The target was a tRNA methyltransferase from Bacillales, possibly a single domain of it, with the sequence: MKIFENIINHKINTITTDELLKYAKQFHIKITRQQAHDIANYLHGSNINIFDHSGRKTVIKEIAKIAGPETAKELNKLFVQFTK

The starting binder was an antibody Fv, with the heavy- and light-chain sequences: VH: EVQLQESGPSLVKPSQTLSLTCSVTGDSDDYDFWSWIRKFPGNKLEYMGYINDEGNTYYHPSLKSRISITRDTSKNQHYLQLSSVTTEDTATYYCANIVLDYWGEGTLVTVSA VL: DIVLTQSPATLSVTPGDSVSLSCRASQSVFRILHWYQQKSHESPRLLIKYASILESGIPSRFSGSGSGTDFTLSINSVETEDFGMYFCQQDLGLPYTFGGGTKLEIK

The predicted pose of the binder on its target:
Amino acid sequence: MKIFENIINHKINTITTDELLKYAKQFHIKITRQQAHDIANYLHGSNINIFDHSGRKTVIKEIAKIAGPETAKELNKLFVQFTK
Amino acid sequence: EVQLQESGPSLVKPSQTLSLTCSVTGDSDDYDFWSWIRKFPGNKLEYMGYINDEGNTYYHPSLKSRISITRDTSKNQHYLQLSSVTTEDTATYYCANIVLDYWGEGTLVTVSA
Amino acid sequence: DIVLTQSPATLSVTPGDSVSLSCRASQSVFRILHWYQQKSHESPRLLIKYASILESGIPSRFSGSGSGTDFTLSINSVETEDFGMYFCQQDLGLPYTFGGGTKLEIK
């Protein structure tokens, strides 16, 4: 269990701009390349644990500043696919 | 709705460069990323690489010394070049979008002396 | 590279049978696995994304399950148009990779 959580957290914290755009397209989430770049850069430096409620809440708040609250909620659904 | 169509020669001699064109028509809401995939005899599929909306590319490591993917956005086309081909490059070549939910019809390229 | 191993290689069935196709990954891909159908002389068609999400326009007799390393595509009551090749594809990391396929054929 903890080994899988570390692998998922690593993937989220190292996601590239191109990967984020691709995954957003698969979930029909419209983001610009600049927004994806800013989100990926934020995630890269954040050392987030998406299995931790407070860490995840902070991430969604920061994404909402970059791309808006509705886009942030939709991107959270994408993160959930990594955790199942 | 997007349609993709591959075109190019169906026969290439060993050591030559395989060159294919993908023509894109229809309404593209995608981020303008385009992929090339090939299917070998025996049904083995290989993801070859993509070109993104900025013209930057990803290439499969085993092909990196021989592959080039380029684009001409004014023509809604992107291109595959594979140099120094051998008979092992005989395959059906597909272009697709990055999420791989729209594929071209595919074109068989045979590498034979 | 993440290797995807599909079994069986060939599955012979009669229309109306229900079937399951297996895909096993060499390392966890979580739920980031997709299923494609390819009929003779056609391009691949996306059926299932993220292990279990049915693509728009795909009949409800198709379903997917699994996570981690073990995945299943199920077809409830096979119809004659379902015969062909089925491939799984992992989308976790580059290079994206495909399974070797399962041929669904008429008995």
């Amino acid at each position: 269990m903890k080994i899988f959580e570390n692998i998922i957290n690593h993937k989220i914290n190292t996601i590239t701009t191109d990967e984020l755009l691709k995954y957003a397209k698969q979930f029909h989430i419209k983001i610009t390349r600049q927004q994806a770049h800013d989100i990926a850069n934020y995630l890269h430096g954040s050392n987030i644990n998406i299995f931790d409620h407070s860490g995840r809440k902070t991430v969604i708040k920061e994404i909402a500043k970059i791309a808006g609250p509705e886009t942030a909620k939709e991107l959270n659904k994408l993160f959930v696919q990594f955790t199942k | 709705e997007v349609q993709l169509q591959e075109s190019g020669p169906s026969l290439v001699k060993p050591s030559q460069t395989l060159s294919l064109t993908c023509s894109v028509t229809g309404d593209s809401d995608d981020y303008d990323f385009w992929s090339w995939i090939r299917k070998f005899p025996g049904n083995k599929l290989e993801y070859m690489g993509y070109i993104n909306d900025e013209g930057n590319t990803y290439y499969h490591p085993s092909l990196k010394s021989r592959i080039s993917i380029t684009r001409d956005t004014s023509k809604n086309q992107h291109y595959l070049q594979l140099s120094s081909v051998t008979t092992e490059d005989t395959a059906t070549y597909y272009c697709a979008n990055i999420v791989l939910d729209y594929w071209g019809e595919g074109t068989l390229v045979t590498v034979s002396a | 590279d993440i290797v995807l191993t599909q079994s069986p290689a060939t599955l012979s069935v009669t229309p109306g049978d229900s079937v399951s196709l297996s895909c096993r990954a060499s390392q966890s891909v979580f739920r980031i696995l997709h299923w494609y159908q390819q009929k003779s002389h056609e391009s691949p068609r996306l059926l299932i994304k993220y292990a279990s999400i049915l693509e728009s326009g795909i009949p409800s007799r198709f379903s997917g399950s699994g996570s981690g390393t073990d995945f299943t595509l199920s077809i409830n009551s096979v119809e004659t148009e379902d015969f062909g090749m089925y491939f799984c594809q992992q989308d976790l990391g580059l290079p994206y990779t495909f399974g070797g396929g399962t041929k669904l054929e008429i008995k």

All structures and binding changes described here were computed, not measured. Residues are numbered sequentially along each chain, rather than by an antibody convention.

The site was largely helical. The heavy chain faced a mostly charged patch comprising target Asp18, Leu21, Lys22, Lys25 and Arg33. The light chain covered the hydrophobic target residues Phe4, Ile7, Ile8, Phe27 and Phe82, and hydrogen-bonded to Lys11, Lys22, Tyr23 and Gln26. Each step was compared with the current lead, initially the starting design.

The first step combined heavy-chain D29Y and D53A. Asp29, in CDR-H1, had only grazed target Lys30, while Asp53, in CDR-H2, formed a salt bridge with target Arg33 but lay near the like charge of target Asp18. Against the current lead, the variant was predicted to bind more weakly. Tyr29 found no stable partner and Ala53 scarcely reached the arginine. Removing acids from beside basic target residues may have been costly, although neither edit was isolated.

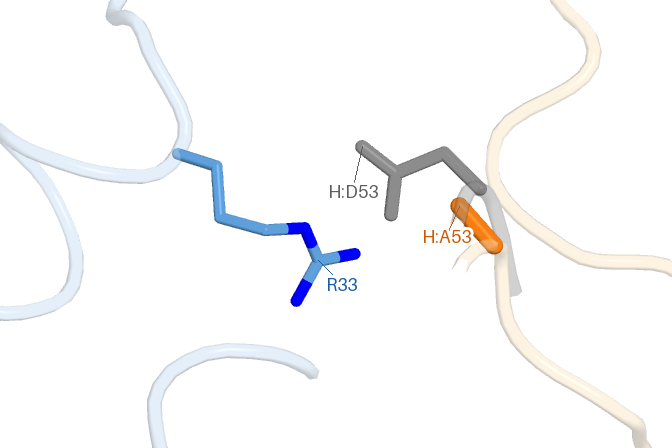
Heavy-chain D53A beside target Arg33, with the old side chain in gray, the new one in orange and target residues in blue. These views use one predicted model apiece and draw its polar contacts as dashes; a bond that most other predictions lack is treated as absent in the text.

Light-chain L92Y altered a CDR-L3 leucine that rested against target Lys11 and hydrogen-bonded through its backbone to Lys11 and Tyr23. With tyrosine swapped in, predicted binding stayed much like that of the current lead. The Lys11 contacts survived, the bond to Tyr23 disappeared, and heavy-chain Tyr31 picked up target Thr32. The ring apparently offered little beyond what leucine supplied.

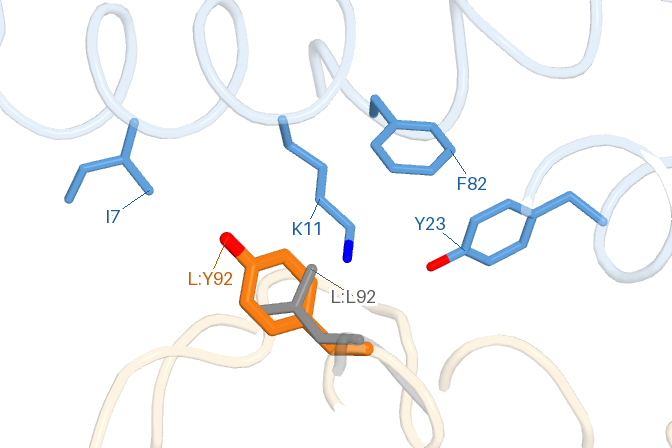
Light-chain L92Y with target Ile7, Lys11, Tyr23 and Phe82.

Heavy-chain N52S was next combined with light-chain S28A and I32L. Asn52 had hydrogen-bonded to target Asp18, while in CDR-L1 Ser28 touched target Phe4 and Ile32 touched Phe82. The effect was a large reduction in predicted binding. The antibody could no longer be placed reliably on the target, so no contacts were available to explain the loss or assign it to one edit.

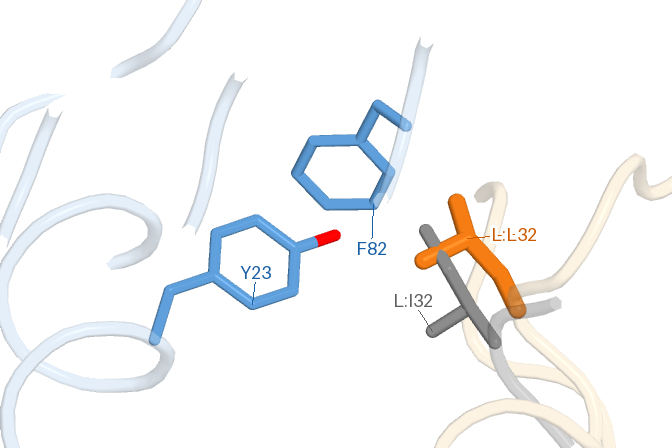
Light-chain I32L with target Tyr23 and Phe82.

Heavy-chain D53Y, made alone, replaced the aspartate paired with target Arg33. With this edit, the binder was predicted to grip the target less well. Tyr53 lay against target Leu21 and Arg33, but the neighbouring heavy-chain Glu54 lost its own contact and salt bridge with the arginine. The bulky ring may have crowded this polar corner.

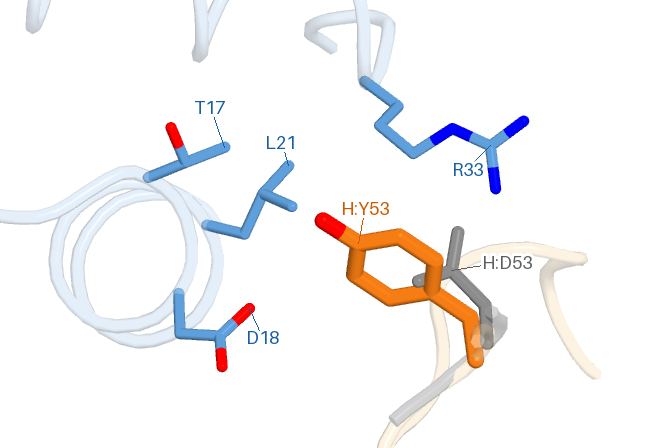
Heavy-chain D53Y with target Thr17, Asp18, Leu21 and Arg33.

Heavy-chain V99T introduced a hydroxyl into CDR-H3, where valine lay against target Lys25 and Gln26. Here the edit kept predicted binding steady. Threonine, which has nearly the same shape, retained both contacts, suggesting that the position did not need a purely hydrophobic side chain.

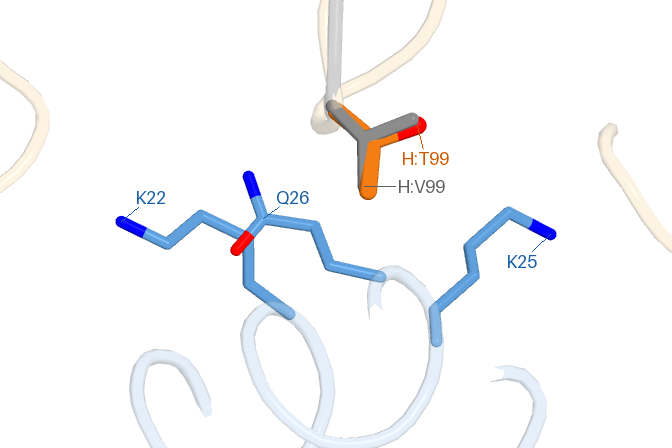
Heavy-chain V99T with target Lys22, Lys25 and Gln26.

Heavy-chain F33W enlarged the CDR-H1 ring that sat on target Asp18 and Leu21. Relative to the current lead, the variant was expected to bind more weakly. Tryptophan reached target Lys25 as well, but heavy-chain Tyr50 lost its hydrogen bond to Asp18. The extra bulk probably disturbed the arrangement around that aspartate.

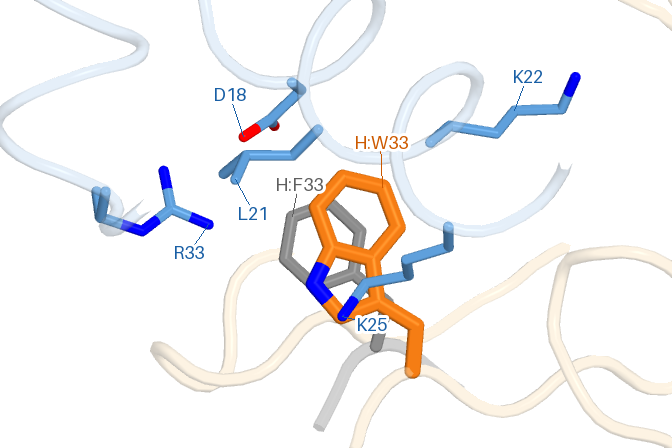
Heavy-chain F33W with target Asp18, Leu21, Lys22, Lys25 and Arg33.

The same phenylalanine was edited by heavy-chain F33Y, together with light-chain R31K, whose arginine contacted target Lys84. These substitutions produced a weaker binder in the model. Tyr33 kept the packing and added hydrogen bonds to target Asp18 and Arg33, while Lys31 still met Lys84. The contacts did not explain the decline, and either edit could have caused it.

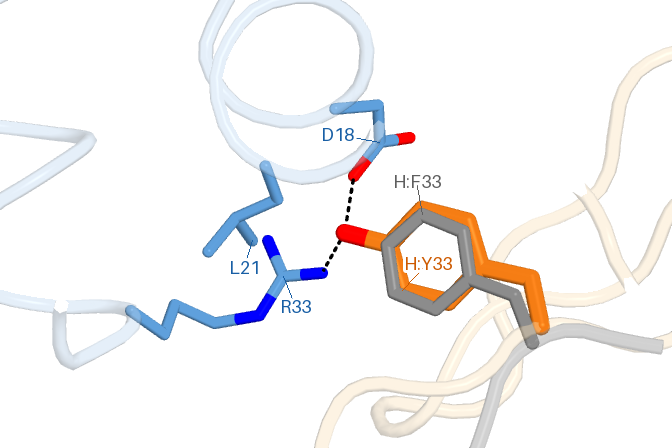
Heavy-chain F33Y with target Asp18, Leu21 and Arg33.

Heavy-chain D53S again removed an acidic partner of target Arg33, this time alongside light-chain H34Y, at a histidine that only brushed target Gln26. What the pair did was reduce predicted binding. Ser53 hydrogen-bonded to Arg33, and Tyr34 bonded to and packed against Gln26, which light-chain Tyr50 ceased to contact. The new interactions thus seemed merely to displace existing ones, with each edit's share unresolved.

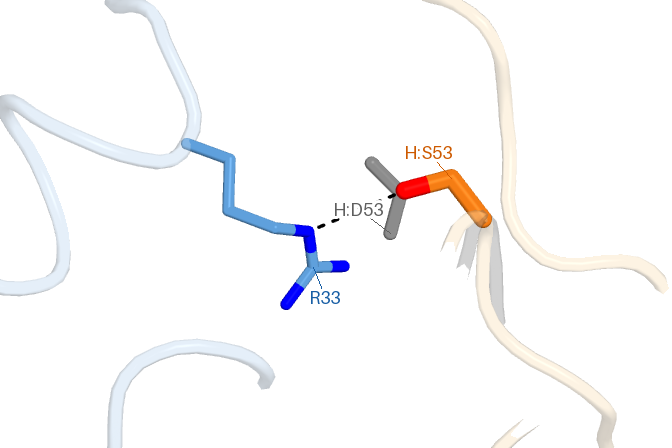
Heavy-chain D53S with target Arg33.

Heavy-chain E54S removed the other CDR-H2 acid that formed a salt bridge with target Arg33. With serine there, the modelled grip was about the same. Ser54 hydrogen-bonded to the arginine, and heavy-chain Asp53 no longer lay close to target Asp18. A neutral polar partner evidently sufficed, perhaps helped by the eased repulsion.

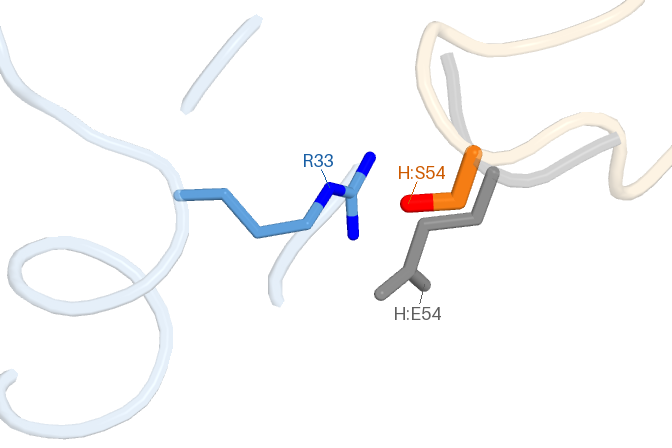
Heavy-chain E54S with target Arg33.

Light-chain D91E lengthened a well-connected CDR-L3 aspartate, which formed a salt bridge with target Lys22, a hydrogen bond with Gln26, and backbone hydrogen bonds with Lys22 and Tyr23. Here the edit lowered predicted binding. Glutamate kept the salt bridge and the Tyr23 bond but lost the others, and heavy-chain Val99 left target Lys25. Since charge was conserved, the added length probably misfitted this network.

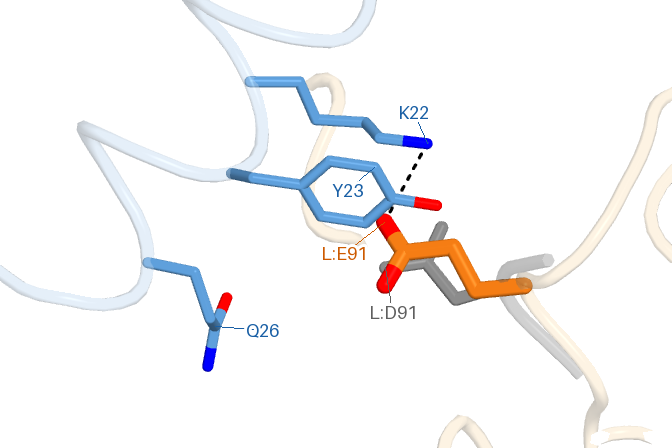
Light-chain D91E with target Lys22, Tyr23 and Gln26.

Light-chain F30V and Y50F were then made together. Phe30, in CDR-L1, covered target Phe4, Ile7 and Ile8; Tyr50, in CDR-L2, hydrogen-bonded to target Gln26 and lay against Gln26, Phe27 and Gln81. Compared with the current lead, the variant was predicted to bind more tightly, and both edits were carried forward. Val30 kept the same partners, while Phe50 gave up the hydrogen bond and settled among target Tyr23, Gln26, Phe27 and Phe82. A less polar ring may have suited this aromatic cluster, and the smaller valine may have allowed a closer approach.

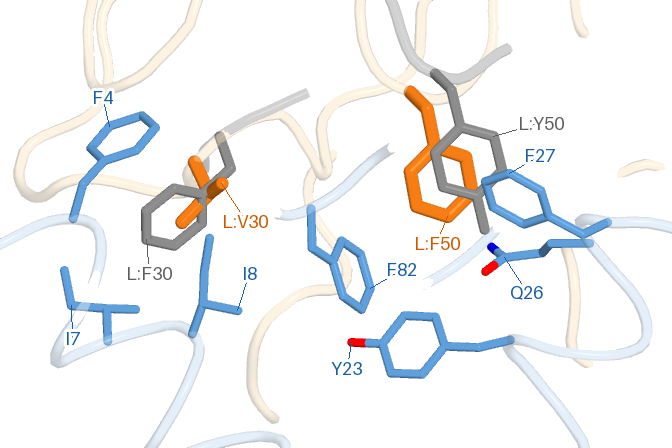
Light-chain Y50F and F30V with target Phe4, Ile7, Ile8, Tyr23, Gln26, Phe27 and Phe82.

The next step joined heavy-chain V99A with light-chain S28M and G93N. Val99 lay against target Lys25 and Gln26, Ser28 by now only skimmed target Phe4 and Ile7, and Gly93 had no persistent partner. Swapping these in gave a stronger predicted binder, which became the current lead. Ala99 retained valine's contacts, Met28 packed against Phe4 and Ile7, and Asn93 hydrogen-bonded to target Lys11. The added hydrophobic and polar contacts were plausible sources of the gain, though no edit was tested separately.

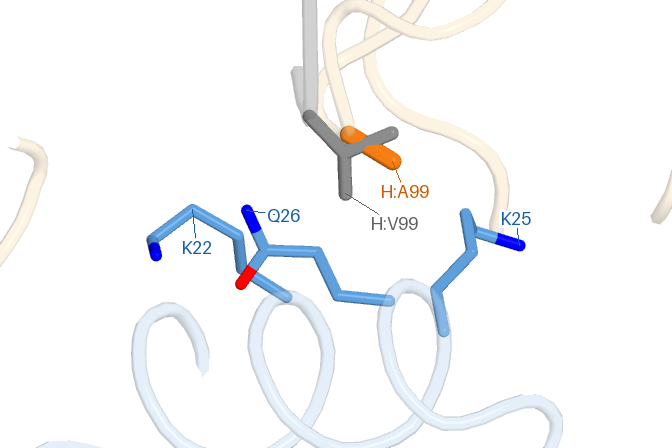
Heavy-chain V99A with target Lys22, Lys25 and Gln26.

Heavy-chain D32P and N52Q altered an aspartate then forming a salt bridge with target Lys25 and the asparagine bonded to target Asp18. Their effect was to leave predicted binding essentially as it was, and neither was kept. Pro32 made no lasting contact, but Gln52 preserved the Asp18 bond, and heavy-chain Tyr31 gained hydrogen bonds with target Leu21 and Lys25. These may have offset the lost salt bridge.

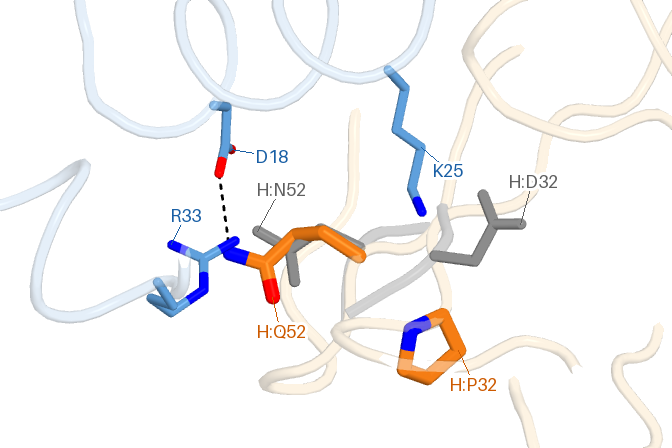
Heavy-chain N52Q and D32P with target Asp18, Lys25 and Arg33.

Light-chain V30A trimmed the valine that now contacted target Phe4 and Ile8. With alanine, the binder was predicted to grip the target better, and this design became the current lead. Ala30 lay against target Phe82 instead, light-chain Met28 extended to target Ile8, and light-chain Arg31 gained hydrogen bonds with target Gln81, including one between backbones. Although light-chain Asp91 lost its backbone bond to target Lys22, the smaller residue probably let CDR-L1 settle against the target's C-terminal helix.

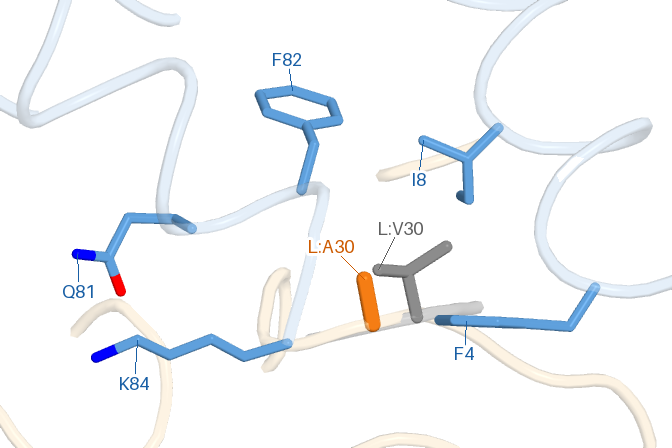
Light-chain V30A with target Phe4, Ile8, Gln81, Phe82 and Lys84.

Light-chain H34T replaced the histidine in marginal contact with target Gln26. Here predicted binding held steady, and the edit was not adopted. Thr34 had no regular partner. Light-chain Arg31 lost its backbone bond to target Gln81 and light-chain Ile32 its packing there, while heavy-chain Tyr31 gained a bond to the backbone of target Ile31. The histidine itself seemed to contribute little.

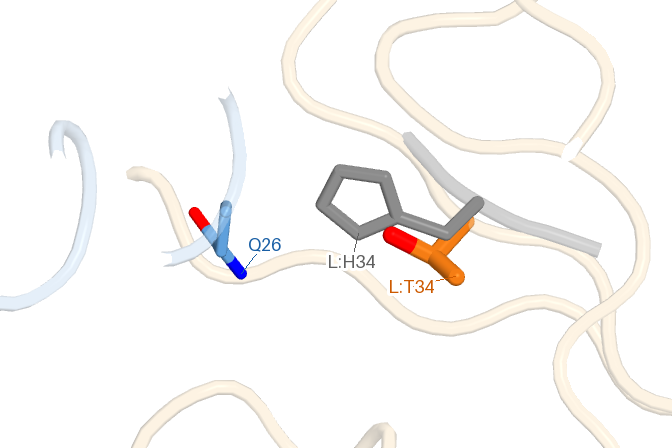
Light-chain H34T with target Gln26.

Heavy-chain D53G was paired with light-chain I32V. Asp53 still formed its salt bridge with target Arg33, and Ile32 lay against target Tyr23, Gln81 and Phe82. The variant and the current lead were predicted to bind about equally, so the lead was retained. Val32 kept Tyr23 and Phe82. Gly53 hardly reached Arg33 and heavy-chain Glu54 also lost its salt bridge, while heavy-chain Asn52 moved against the arginine and light-chain Asp91 regained its backbone bond to target Lys22. The Arg33 salt bridges therefore appeared dispensable in this background, and were unlikely to be the whole explanation for the earlier losses.

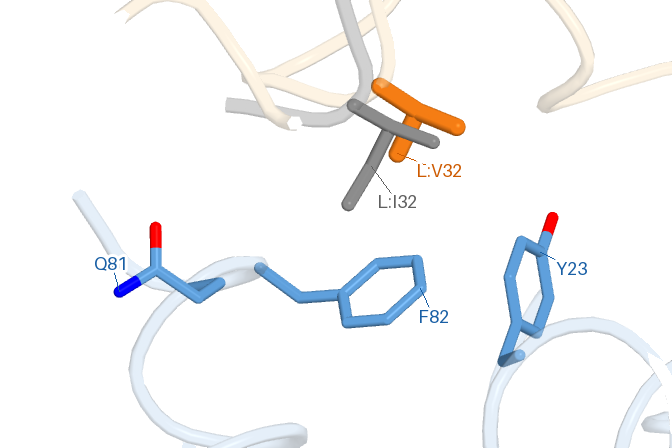
Light-chain I32V with target Tyr23, Gln81 and Phe82.

Heavy-chain F33I exchanged the ring on target Asp18 and Leu21 for a branched aliphatic group. With isoleucine swapped in, expected binding resembled that of the current lead, which stayed in place. Ile33 kept both contacts; elsewhere, heavy-chain Asp101 gained a salt bridge with target Lys25 while some packing was lost. The position apparently needed moderate hydrophobic bulk more than aromaticity.

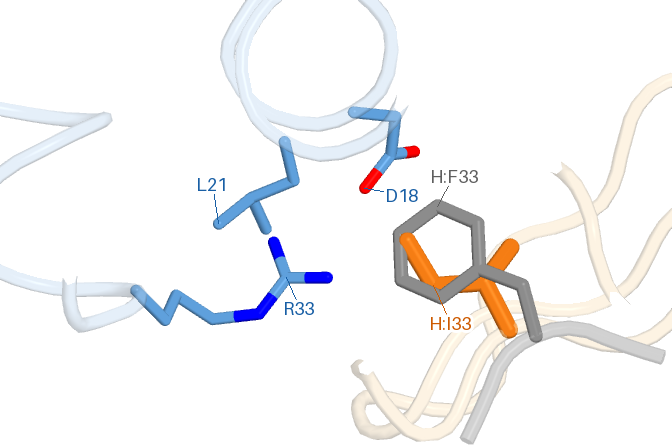
Heavy-chain F33I with target Asp18, Leu21 and Arg33.

Light-chain F50L, I53K and E55Y all fell in CDR-L2. Phe50 lay against target Gln26, Phe27, Leu78 and Gln81, Ile53 rested on Phe27, and Glu55 just reached target His28. Together the edits reduced predicted binding. Leu50 retained only Phe27, Lys53 and Tyr55 made no sustained contact, and heavy-chain Ala99 came away from target Lys25 and Gln26. Thinner hydrophobic cover around Phe27 was the likely cause, though the edits could not be separated.

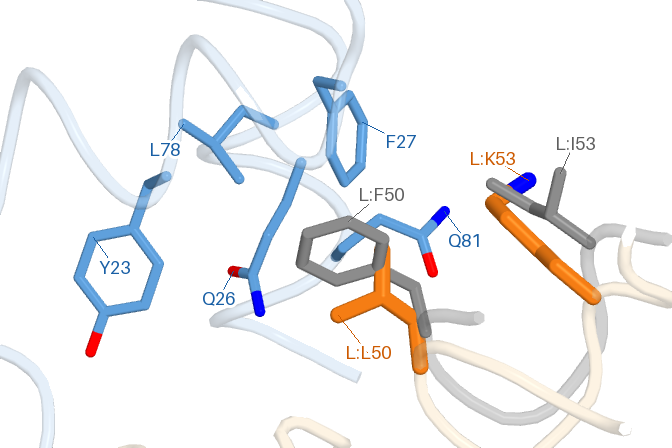
Light-chain F50L and I53K with target Tyr23, Gln26, Phe27, Leu78 and Gln81.

The best design overall was the one established by light-chain V30A. It differed from the start by heavy-chain V99A and light-chain S28M, F30A, Y50F and G93N, and was predicted to bind far better, through a confidently modelled interface.

Its sequences were: VH: EVQLQESGPSLVKPSQTLSLTCSVTGDSDDYDFWSWIRKFPGNKLEYMGYINDEGNTYYHPSLKSRISITRDTSKNQHYLQLSSVTTEDTATYYCANIALDYWGEGTLVTVSA VL: DIVLTQSPATLSVTPGDSVSLSCRASQMVARILHWYQQKSHESPRLLIKFASILESGIPSRFSGSGSGTDFTLSINSVETEDFGMYFCQQDLNLPYTFGGGTKLEIK

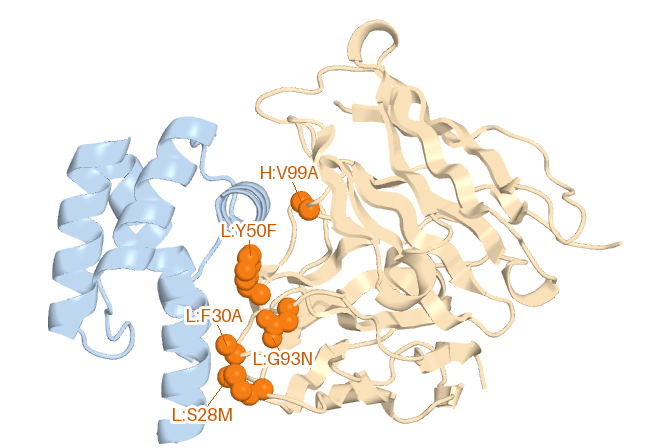
The final complex, with the target in pale blue, the binder in pale orange and side chains that differ from the start as orange spheres.

Taken together, the predictions favored a light chain fitted closely to the target's hydrophobic surface. The preferred arrangement had methionine at light-chain position 28 over target Phe4, Ile7 and Ile8, a small residue at 30, isoleucine or valine at 32, and phenylalanine at 50 with isoleucine at 53 around target Phe27. Polar anchoring came from light-chain Arg31 at target Gln81, Asn93 and the backbone of position 92 at target Lys11, and a short acid at 91 facing target Lys22 and Gln26. Among the retained edits, only the small residue at 30 was supported by a change made alone.

On the heavy chain, the predictions favored a medium-sized hydrophobic residue at position 33, an amide at 52 for target Asp18, and a compact residue at 99, while the acids facing target Arg33 were replaceable in some settings. They argued against larger rings at heavy-chain 33, a bulky residue at heavy-chain 53, a longer acid at light-chain 91 and, less certainly, any thinning of the hydrophobic cover on target Phe27.